A protein surface crowded with carboxylates is hard to bind, because each charged group that gets buried gives up water and needs a partner in return. This site on prephenate dehydratase from Bacteroidota posed that problem, mixing acidic side chains with a few basic and nonpolar ones.

Target sequence: MKNKKKVYTLGPKGSFHHLACVEYLGGQQEIEFCESFAGVFEAVRAGHLGWIALYNSLAGVVENHETEIEKNFTLLDEMDYEVKLCICAAPKTKLKELTKLYSHEKAFGESKRFTSEKLPKVEFIKCPSTSHAAQKVAQEKEENSAAICHAETAKFYGLEILANIPNKRKNETSFGLFAG

Starting minibinder, 72 residues: NEELEEELKDLYRELKALIRSPDAKTPEGKEKIFETARRMRKLMAKYKEDGGNASFFDYMDNRFNRLMRRYR

Folding the sequences together gives this model.
């Protein structure tokens, strides 16, 4: 195909998968979103490209993605993307007044030291992804609620960054571009 | 060892850039590529000897071998 095929990745808009994919492509291809990794693999079997996480420097191997791609697909390229987590909220929200914190379970684990020290009494509410949490906080505008998400996701949804979550180690995810 | 992990990632990126260069198949390009590959192999061996994280080692080893296989 003269034009590159569509690139399918895990949604929603503003997700780590999306933001890394945009950086990799430089605005050159259409990105389509799937609700599951299985959906990404299905799209690639149908002749499109896939964009999926393979490895994270803190969490390790992501499911069986690299193995599955090597066995049944073709890995075309890889890119490392730094994970920069923050606490973000609607404008005028104050960090010390937070009562609820939304995010993916993995982001809670990665930020546990910071949140236990700074927000010891906040209720953690699990979401399917960090971008879903950011979207929820942006749309619902619940008082004294925030999300843990990537700083670029916070900007995407018009949220203010209340605090950056420090990393003792550089936190990077390796993404792969793959075809059928 | 976090410092070794960062150095390994830097070497991998350097190797990838060399292999994708227009000069990759010239005598000079080949020399740089194989020299960088040797440095990476030595550093991976040191990382493993120093008790490095097995998951990281396996992932870096896989991506290194894949890159070299495609170059050859």
């Amino acid at each position: 195909m003269k034009n590159k095929k569509k690139v399918y990745t895990l949604g929603p808009k503003g997700s780590f998968h999306h933001l890394a994919c945009v950086e990799y492509l430089g605005g050159q291809q259409e990105i389509e979103f799937c609700e599951s990794f299985a959906g990404v693999f299905e799209a690639v079997r149908a002749g499109h490209l896939g964009w999926i996480a393979l490895y994270n420097s803190l969490a390790g191997v992501v499911e069986n993605h690299e193995t599955e791609i090597e066995k049944n697909f073709t890995l075309l390229d890889e890119m490392d993307y730094e994970v920069k987590l923050c606490i973000c909220a609607a404008p005028k929200t104050k960090l010390k007044e937070l009562t609820k914190l939304y995010s993916h379970e993995k982001a809670f684990g990665e930020s546990k030291r910071f949140t236990s020290e700074k927000l010891p009494k906040v209720e953690f509410i699990k979401c399917p992804s960090t971008s879903h949490a950011a979207q929820k906080v942006a749309q619902e505008k619940e008082e004294n609620s925030a999300a843990i998400c990537h700083a670029e996701t916070a900007k995407f949804y018009g949220l203010e960054i209340l605090a950056n979550i420090p990393n003792k180690r550089k936190n990077e995810t390796s993404f792969g571009l793959f075809a059928g | 060892n976090e410092e070794l992990e960062e150095e390994l990632k830097d070497l991998y990126r350097e190797l990838k850039a060399l292999i994708r260069s227009p000069d990759a198949k010239t005598p000079e390009g080949k020399e740089k590529i194989f020299e960088t590959a040797r440095r990476m192999r030595k550093l991976m061996a040191k990382y493993k000897e120093d008790g490095g994280n097995a998951s990281f080692f396996d992932y870096m080893d896989n991506r290194f071998n894949r890159l070299m296989r495609r170059y050859r």

All structures and effects on binding here were computed rather than measured, with each outcome reflecting how a prediction rated the interface.

The starting binder faced the target with helices 1 and 3. It was the first baseline, meaning the best design so far, on which each round's edits were made.

## Round 1: Positions 6, 16 and 56

Glu6 to Lys, Lys16 to Tyr and Phe56 to Trp together underperformed by a wide margin in silico. The variant could not be placed reliably on the target. Binder Lys16 had formed a salt bridge with target Asp77, which tyrosine could not reproduce. That was a plausible cost, but so was extra bulk against target Tyr55, and the charge reversal near target Glu172 could not be judged separately.

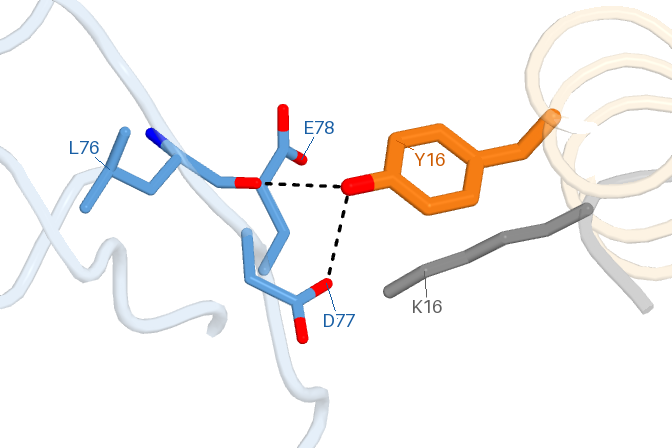
Lys16 to Tyr, with the old side chain gray, the new one orange, and target Leu76, Asp77 and Glu78 blue. Only one of the repeated predictions is pictured each time, with dashes for its possible hydrogen bonds; the discussion ignores those that don't recur across predictions.

## Round 2: Position 55

Ser55 to Glu increased predicted affinity and was carried forward. This helix 3 serine had only grazed the target, whereas the longer glutamate rested against target Gly60 and Val61, so reach probably helped. Elsewhere, binder Asn62 gained a hydrogen bond to target Glu66, while binder Phe56 lost its backbone hydrogen bond to target Tyr55.

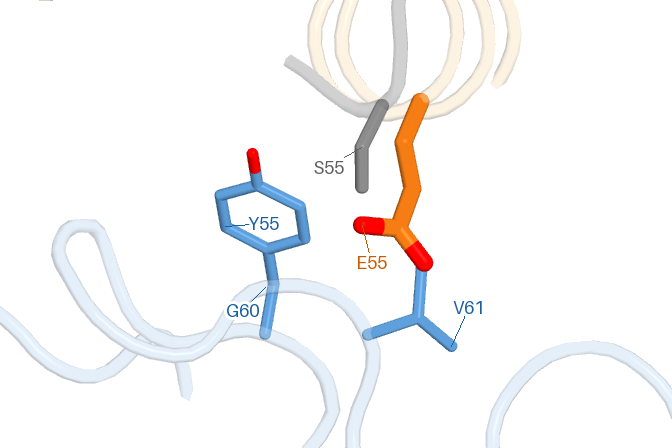
Ser55 to Glu beside target Tyr55, Gly60 and Val61.

## Round 3: Positions 13, 35 and 56

The combination of Arg13 to Lys, Glu35 to Ala and Phe56 to Met came out behind in the prediction and was dropped. Binder Lys13 kept the salt bridge to target Glu172 but not the one to Asp80. Binder Met56 still lay against target Tyr55, position 35 stayed outside the interface, and binder Asn62 let go of target Glu66. No single edit could be blamed.

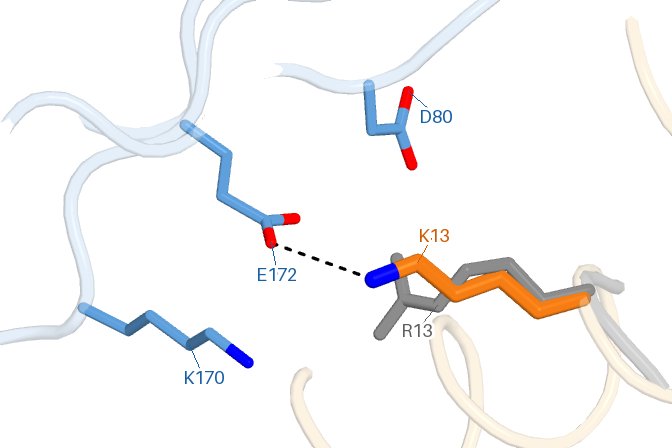
Arg13 to Lys among target Asp80, Lys170 and Glu172.

## Round 4: Positions 20, 59 and 66

With Arg20 to Lys, Tyr59 to Arg and Arg66 to Gln, predicted affinity decreased sharply, and the baseline stood. No dependable binding geometry emerged. Binder Tyr59 had nestled against target Leu54, Tyr55, Glu66 and Ser174, a setting that may suit a ring better than a flexible cation. Neutral glutamine also could not replace the salt bridges from binder Arg66 to target Glu66, Glu70 and Glu78.

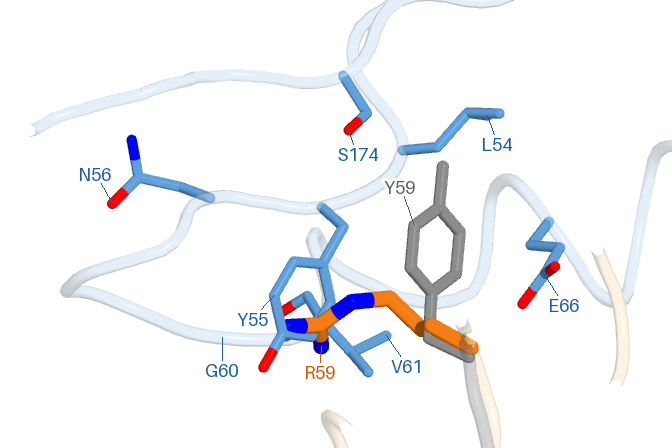
Tyr59 to Arg, overlaid on the baseline pose, near target Leu54, Tyr55, Glu66 and Ser174.

## Round 5: Positions 63 and 70

Arg63 to Thr with Arg70 to Glu was far inferior by the score and was discarded. In the baseline, both helix 3 arginines had paired with target Glu78, and Arg63 also with target Asp80. The variant's placement was uncertain, but removing one positive charge and reversing another probably spoiled the match to this acidic strand.

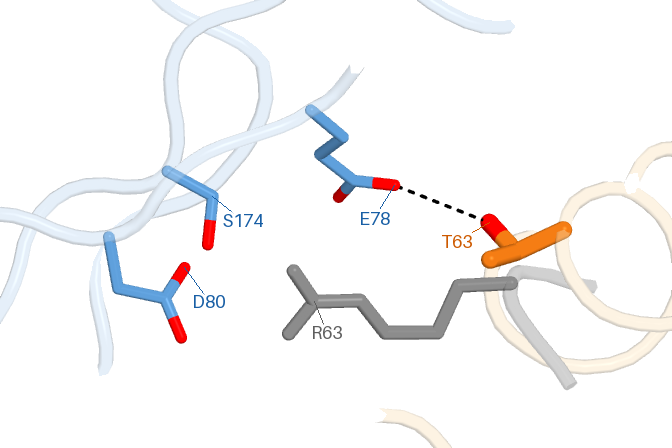
Arg63 to Thr with target Glu78, Asp80 and Ser174.

## Round 6: Positions 16 and 67

Pairing Lys16 to Arg with Leu67 to Ile gave a design that greatly underperformed the baseline in silico. Binder Lys16 had engaged target Asp77 and the Glu78 backbone, while binder Leu67 had made no lasting target contact. Both edits were conservative, and without a trustworthy model of the complex, the contacts did not explain the loss.

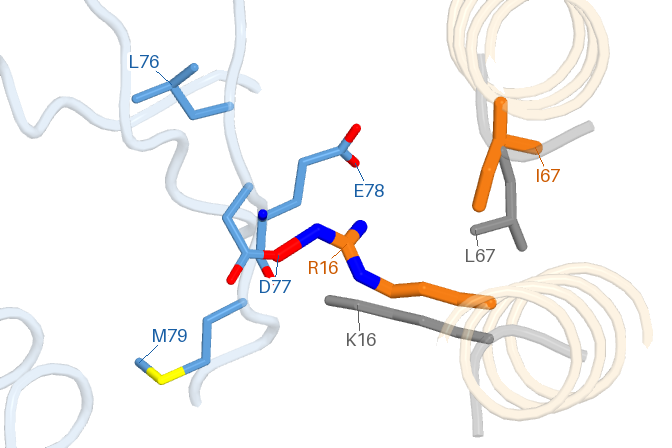
Lys16 to Arg and Leu67 to Ile near target Leu76, Asp77, Glu78 and Met79.

## Round 7: Positions 9, 20 and 59

Lys9 to Arg, Arg20 to Lys and Tyr59 to Phe came out ahead in the prediction, and all three entered the baseline. On binder helix 1, Arg9 and Lys20 preserved the salt bridges to target Glu172 and Asp77, respectively. Binder Phe59 kept the ring's packing but gave up the hydrogen bond to target Glu78. The hydroxyl therefore seemed dispensable, although the gain could be credited only to the set.

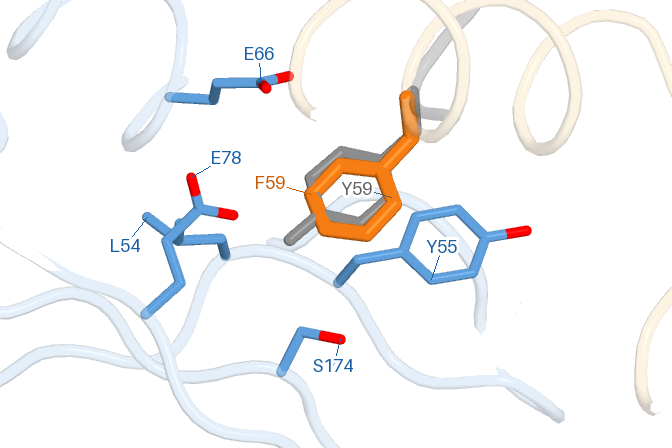
Tyr59 to Phe among target Leu54, Tyr55, Glu66, Glu78 and Ser174.

## Round 8: Positions 2, 69 and 70

Glu2 to Tyr, Arg69 to Glu and Arg70 to Lys left predicted affinity about level and were not kept. Binder Tyr2 still leaned on target Arg169, though without a salt bridge. The hydrogen bond from binder position 70 shifted along the target backbone from Leu75 to Leu76, and position 69 had no steady partner. Small effects may have cancelled.

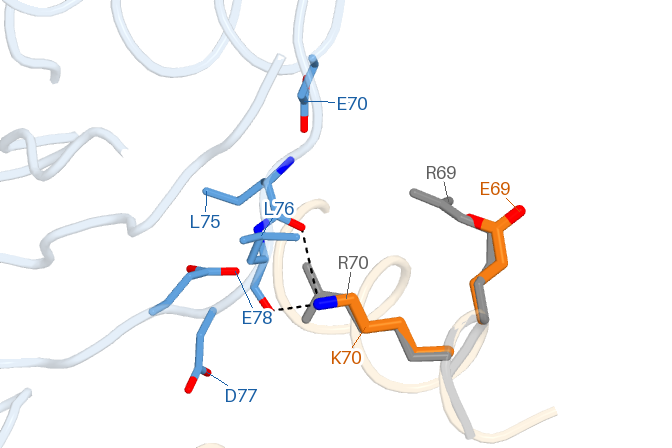
Arg70 to Lys and Arg69 to Glu near target Glu70, Leu75, Leu76 and Glu78.

## Round 9: Position 21

Ser21 to Ala roughly tied with the baseline in silico, so serine stayed. Neither side chain at this binder loop position engaged the target consistently, which probably explained the tie.

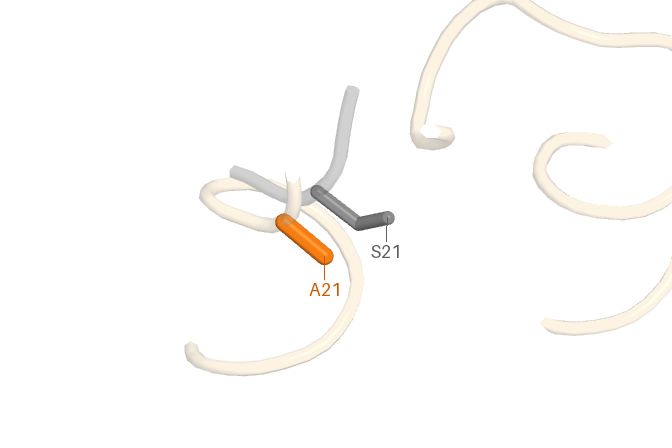
Ser21 to Ala, with no target residue close enough to draw.

## Round 10: Position 44

By the score, Met44 to Leu made little difference, and it was not adopted. It exchanged one nonpolar side chain for another on binder helix 2, away from the interface.

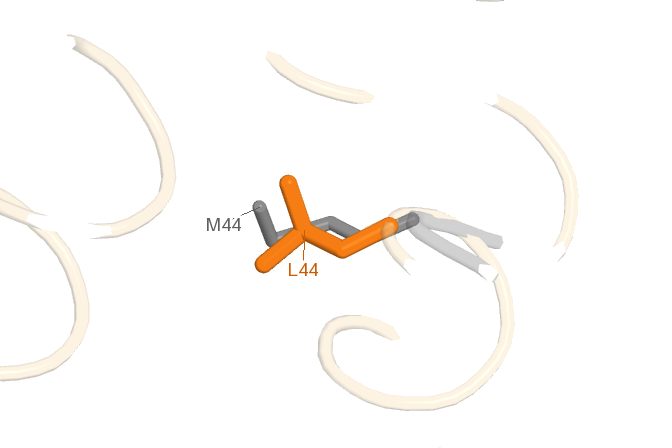
Met44 to Leu, with no target residue in range.

## Round 11: Position 13

Arg13 to Lys, now alone, outperformed the baseline in silico and replaced it. The arginine had formed salt bridges with target Asp80 and Glu172. Lysine kept the latter and simply rested against Asp80, still near the like charge of target Lys170. These contacts did not readily explain the gain. The result suggested that the loss in round 3 came from the accompanying edits or the different background.

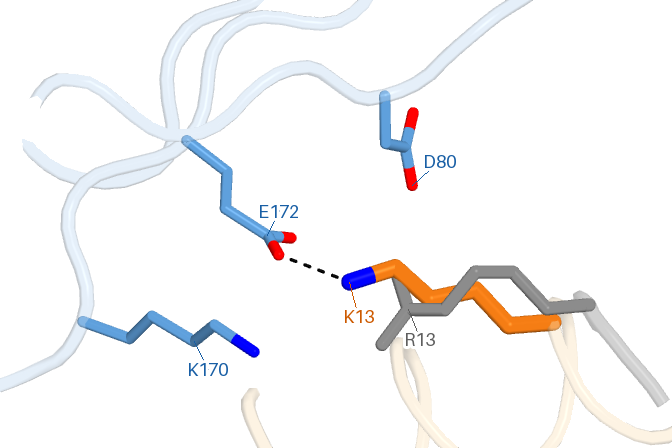
Arg13 to Lys with target Asp80, Lys170 and Glu172.

## Round 12: Positions 20 and 55

Lys20 to Ser plus Glu55 to Trp came out far behind in the prediction and was set aside. The binder found no convincing position on the target. Serine lacked the charge and reach to pair with target Asp77, and tryptophan may have been too bulky beside target Val61. Either could have been responsible.

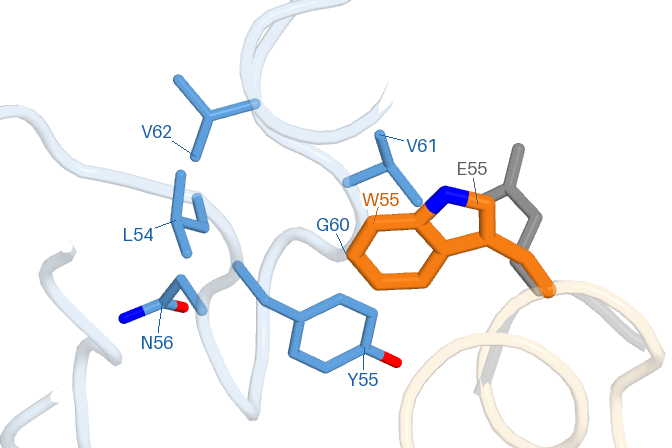
Glu55 to Trp, overlaid on the baseline pose, near target Tyr55, Gly60 and Val61.

## Round 13: Positions 6 and 16

Glu6 to Asp with Lys16 to Arg was superior by the score and became the baseline. Binder Asp6 only brushed target Lys170. Binder Arg16 retained the salt bridge to target Asp77 and the hydrogen bond to the Glu78 backbone, while binder Arg70 regained a salt bridge to target Glu78. Neither edit was isolated, but arginine was evidently tolerated at position 16, pointing to Leu67 to Ile or the earlier background as the trouble in round 6.

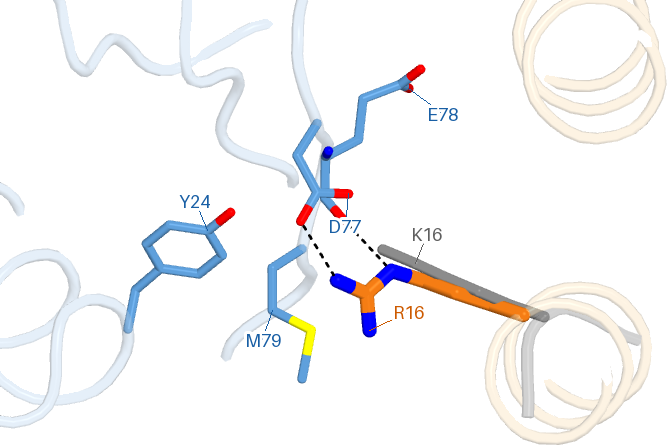
Lys16 to Arg beside target Tyr24, Asp77, Glu78 and Met79.

## Round 14: Position 66

Predicted affinity decreased steeply with Arg66 to Tyr, so arginine remained. The tyrosine still lay against target Leu75, but the salt bridges to target Glu66, Glu70 and Glu78 were gone. Binder Glu5 and Arg16 also lost their salt bridges, and new contacts from binder Arg9 and Tyr12 did not compensate. Packing alone apparently could not substitute for a cation amid these carboxylates.

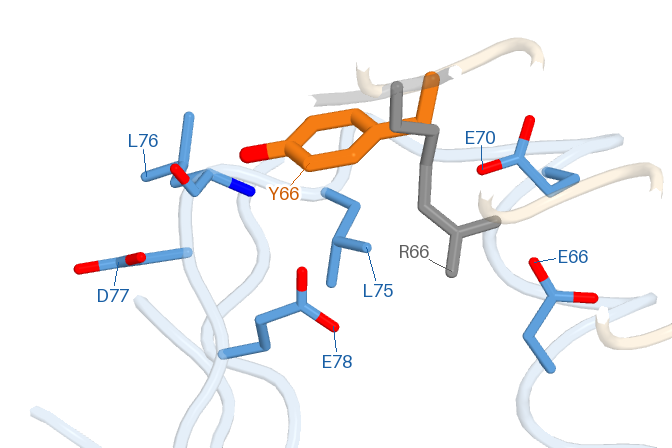
Arg66 to Tyr among target Glu66, Glu70, Leu75 and Glu78.

## Round 15: Position 63

Arg63 to Asn underperformed heavily in silico, leaving the baseline unchanged. The complex could not be modelled with confidence. A short, neutral amide presumably could not replace the arginine's salt bridges to target Glu78 and Asp80, a reading that also fitted the threonine in round 5.

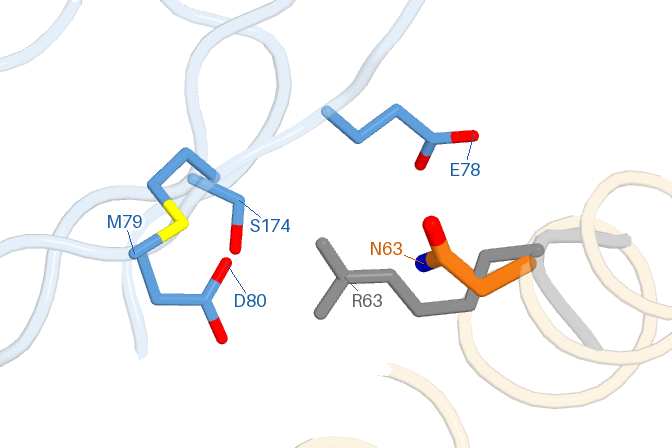
Arg63 to Asn, overlaid on the baseline pose, near target Glu78, Met79, Asp80 and Ser174.

## What the predictions favored

The best design came from round 13. It carried Glu6 to Asp, Lys9 to Arg, Arg13 to Lys, Lys16 to Arg, Arg20 to Lys, Ser55 to Glu and Tyr59 to Phe. It far outperformed the start in silico, with a confidently predicted interface.

Final sequence: NEELEDELRDLYKELRALIKSPDAKTPEGKEKIFETARRMRKLMAKYKEDGGNAEFFDFMDNRFNRLMRRYR

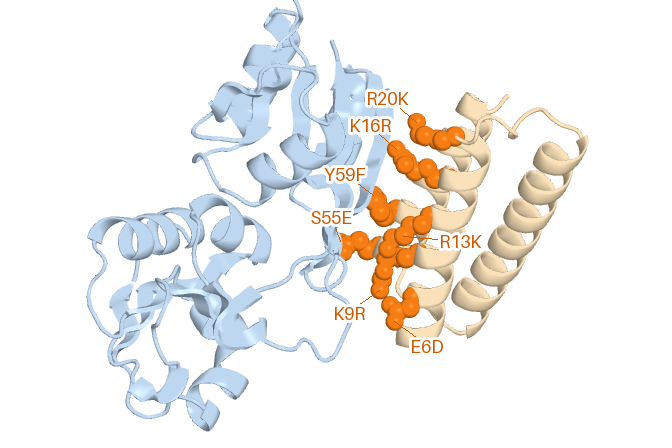
The final complex, with the target pale blue, the binder pale orange, and side chains that differ from the start as orange spheres.

The predictions favored long, positive side chains facing the target's acids. The clearest cases were on binder helix 3: Arg63 against target Glu78 and Asp80, and Arg66 against target Glu66, Glu70 and Glu78. Binder Arg70 supported them, though lysine seemed acceptable there. On helix 1, the favored arrangement set Arg9 and Lys13 against target Glu172, and Arg16 and Lys20 against target Asp77, while binder Glu2 and Glu5 met target Arg169.

Beside this charged network, the predictions favored the rings of binder Phe56 and Phe59 against target Tyr55, and binder Glu55 reaching target Val61. They argued most directly against neutral replacements at binder positions 63 and 66. Losing the positive charge at 16, 20 or 70, placing tryptophan at 55 or 56, arginine at 59 or isoleucine at 67 also looked risky, although those edits were tested only in combinations.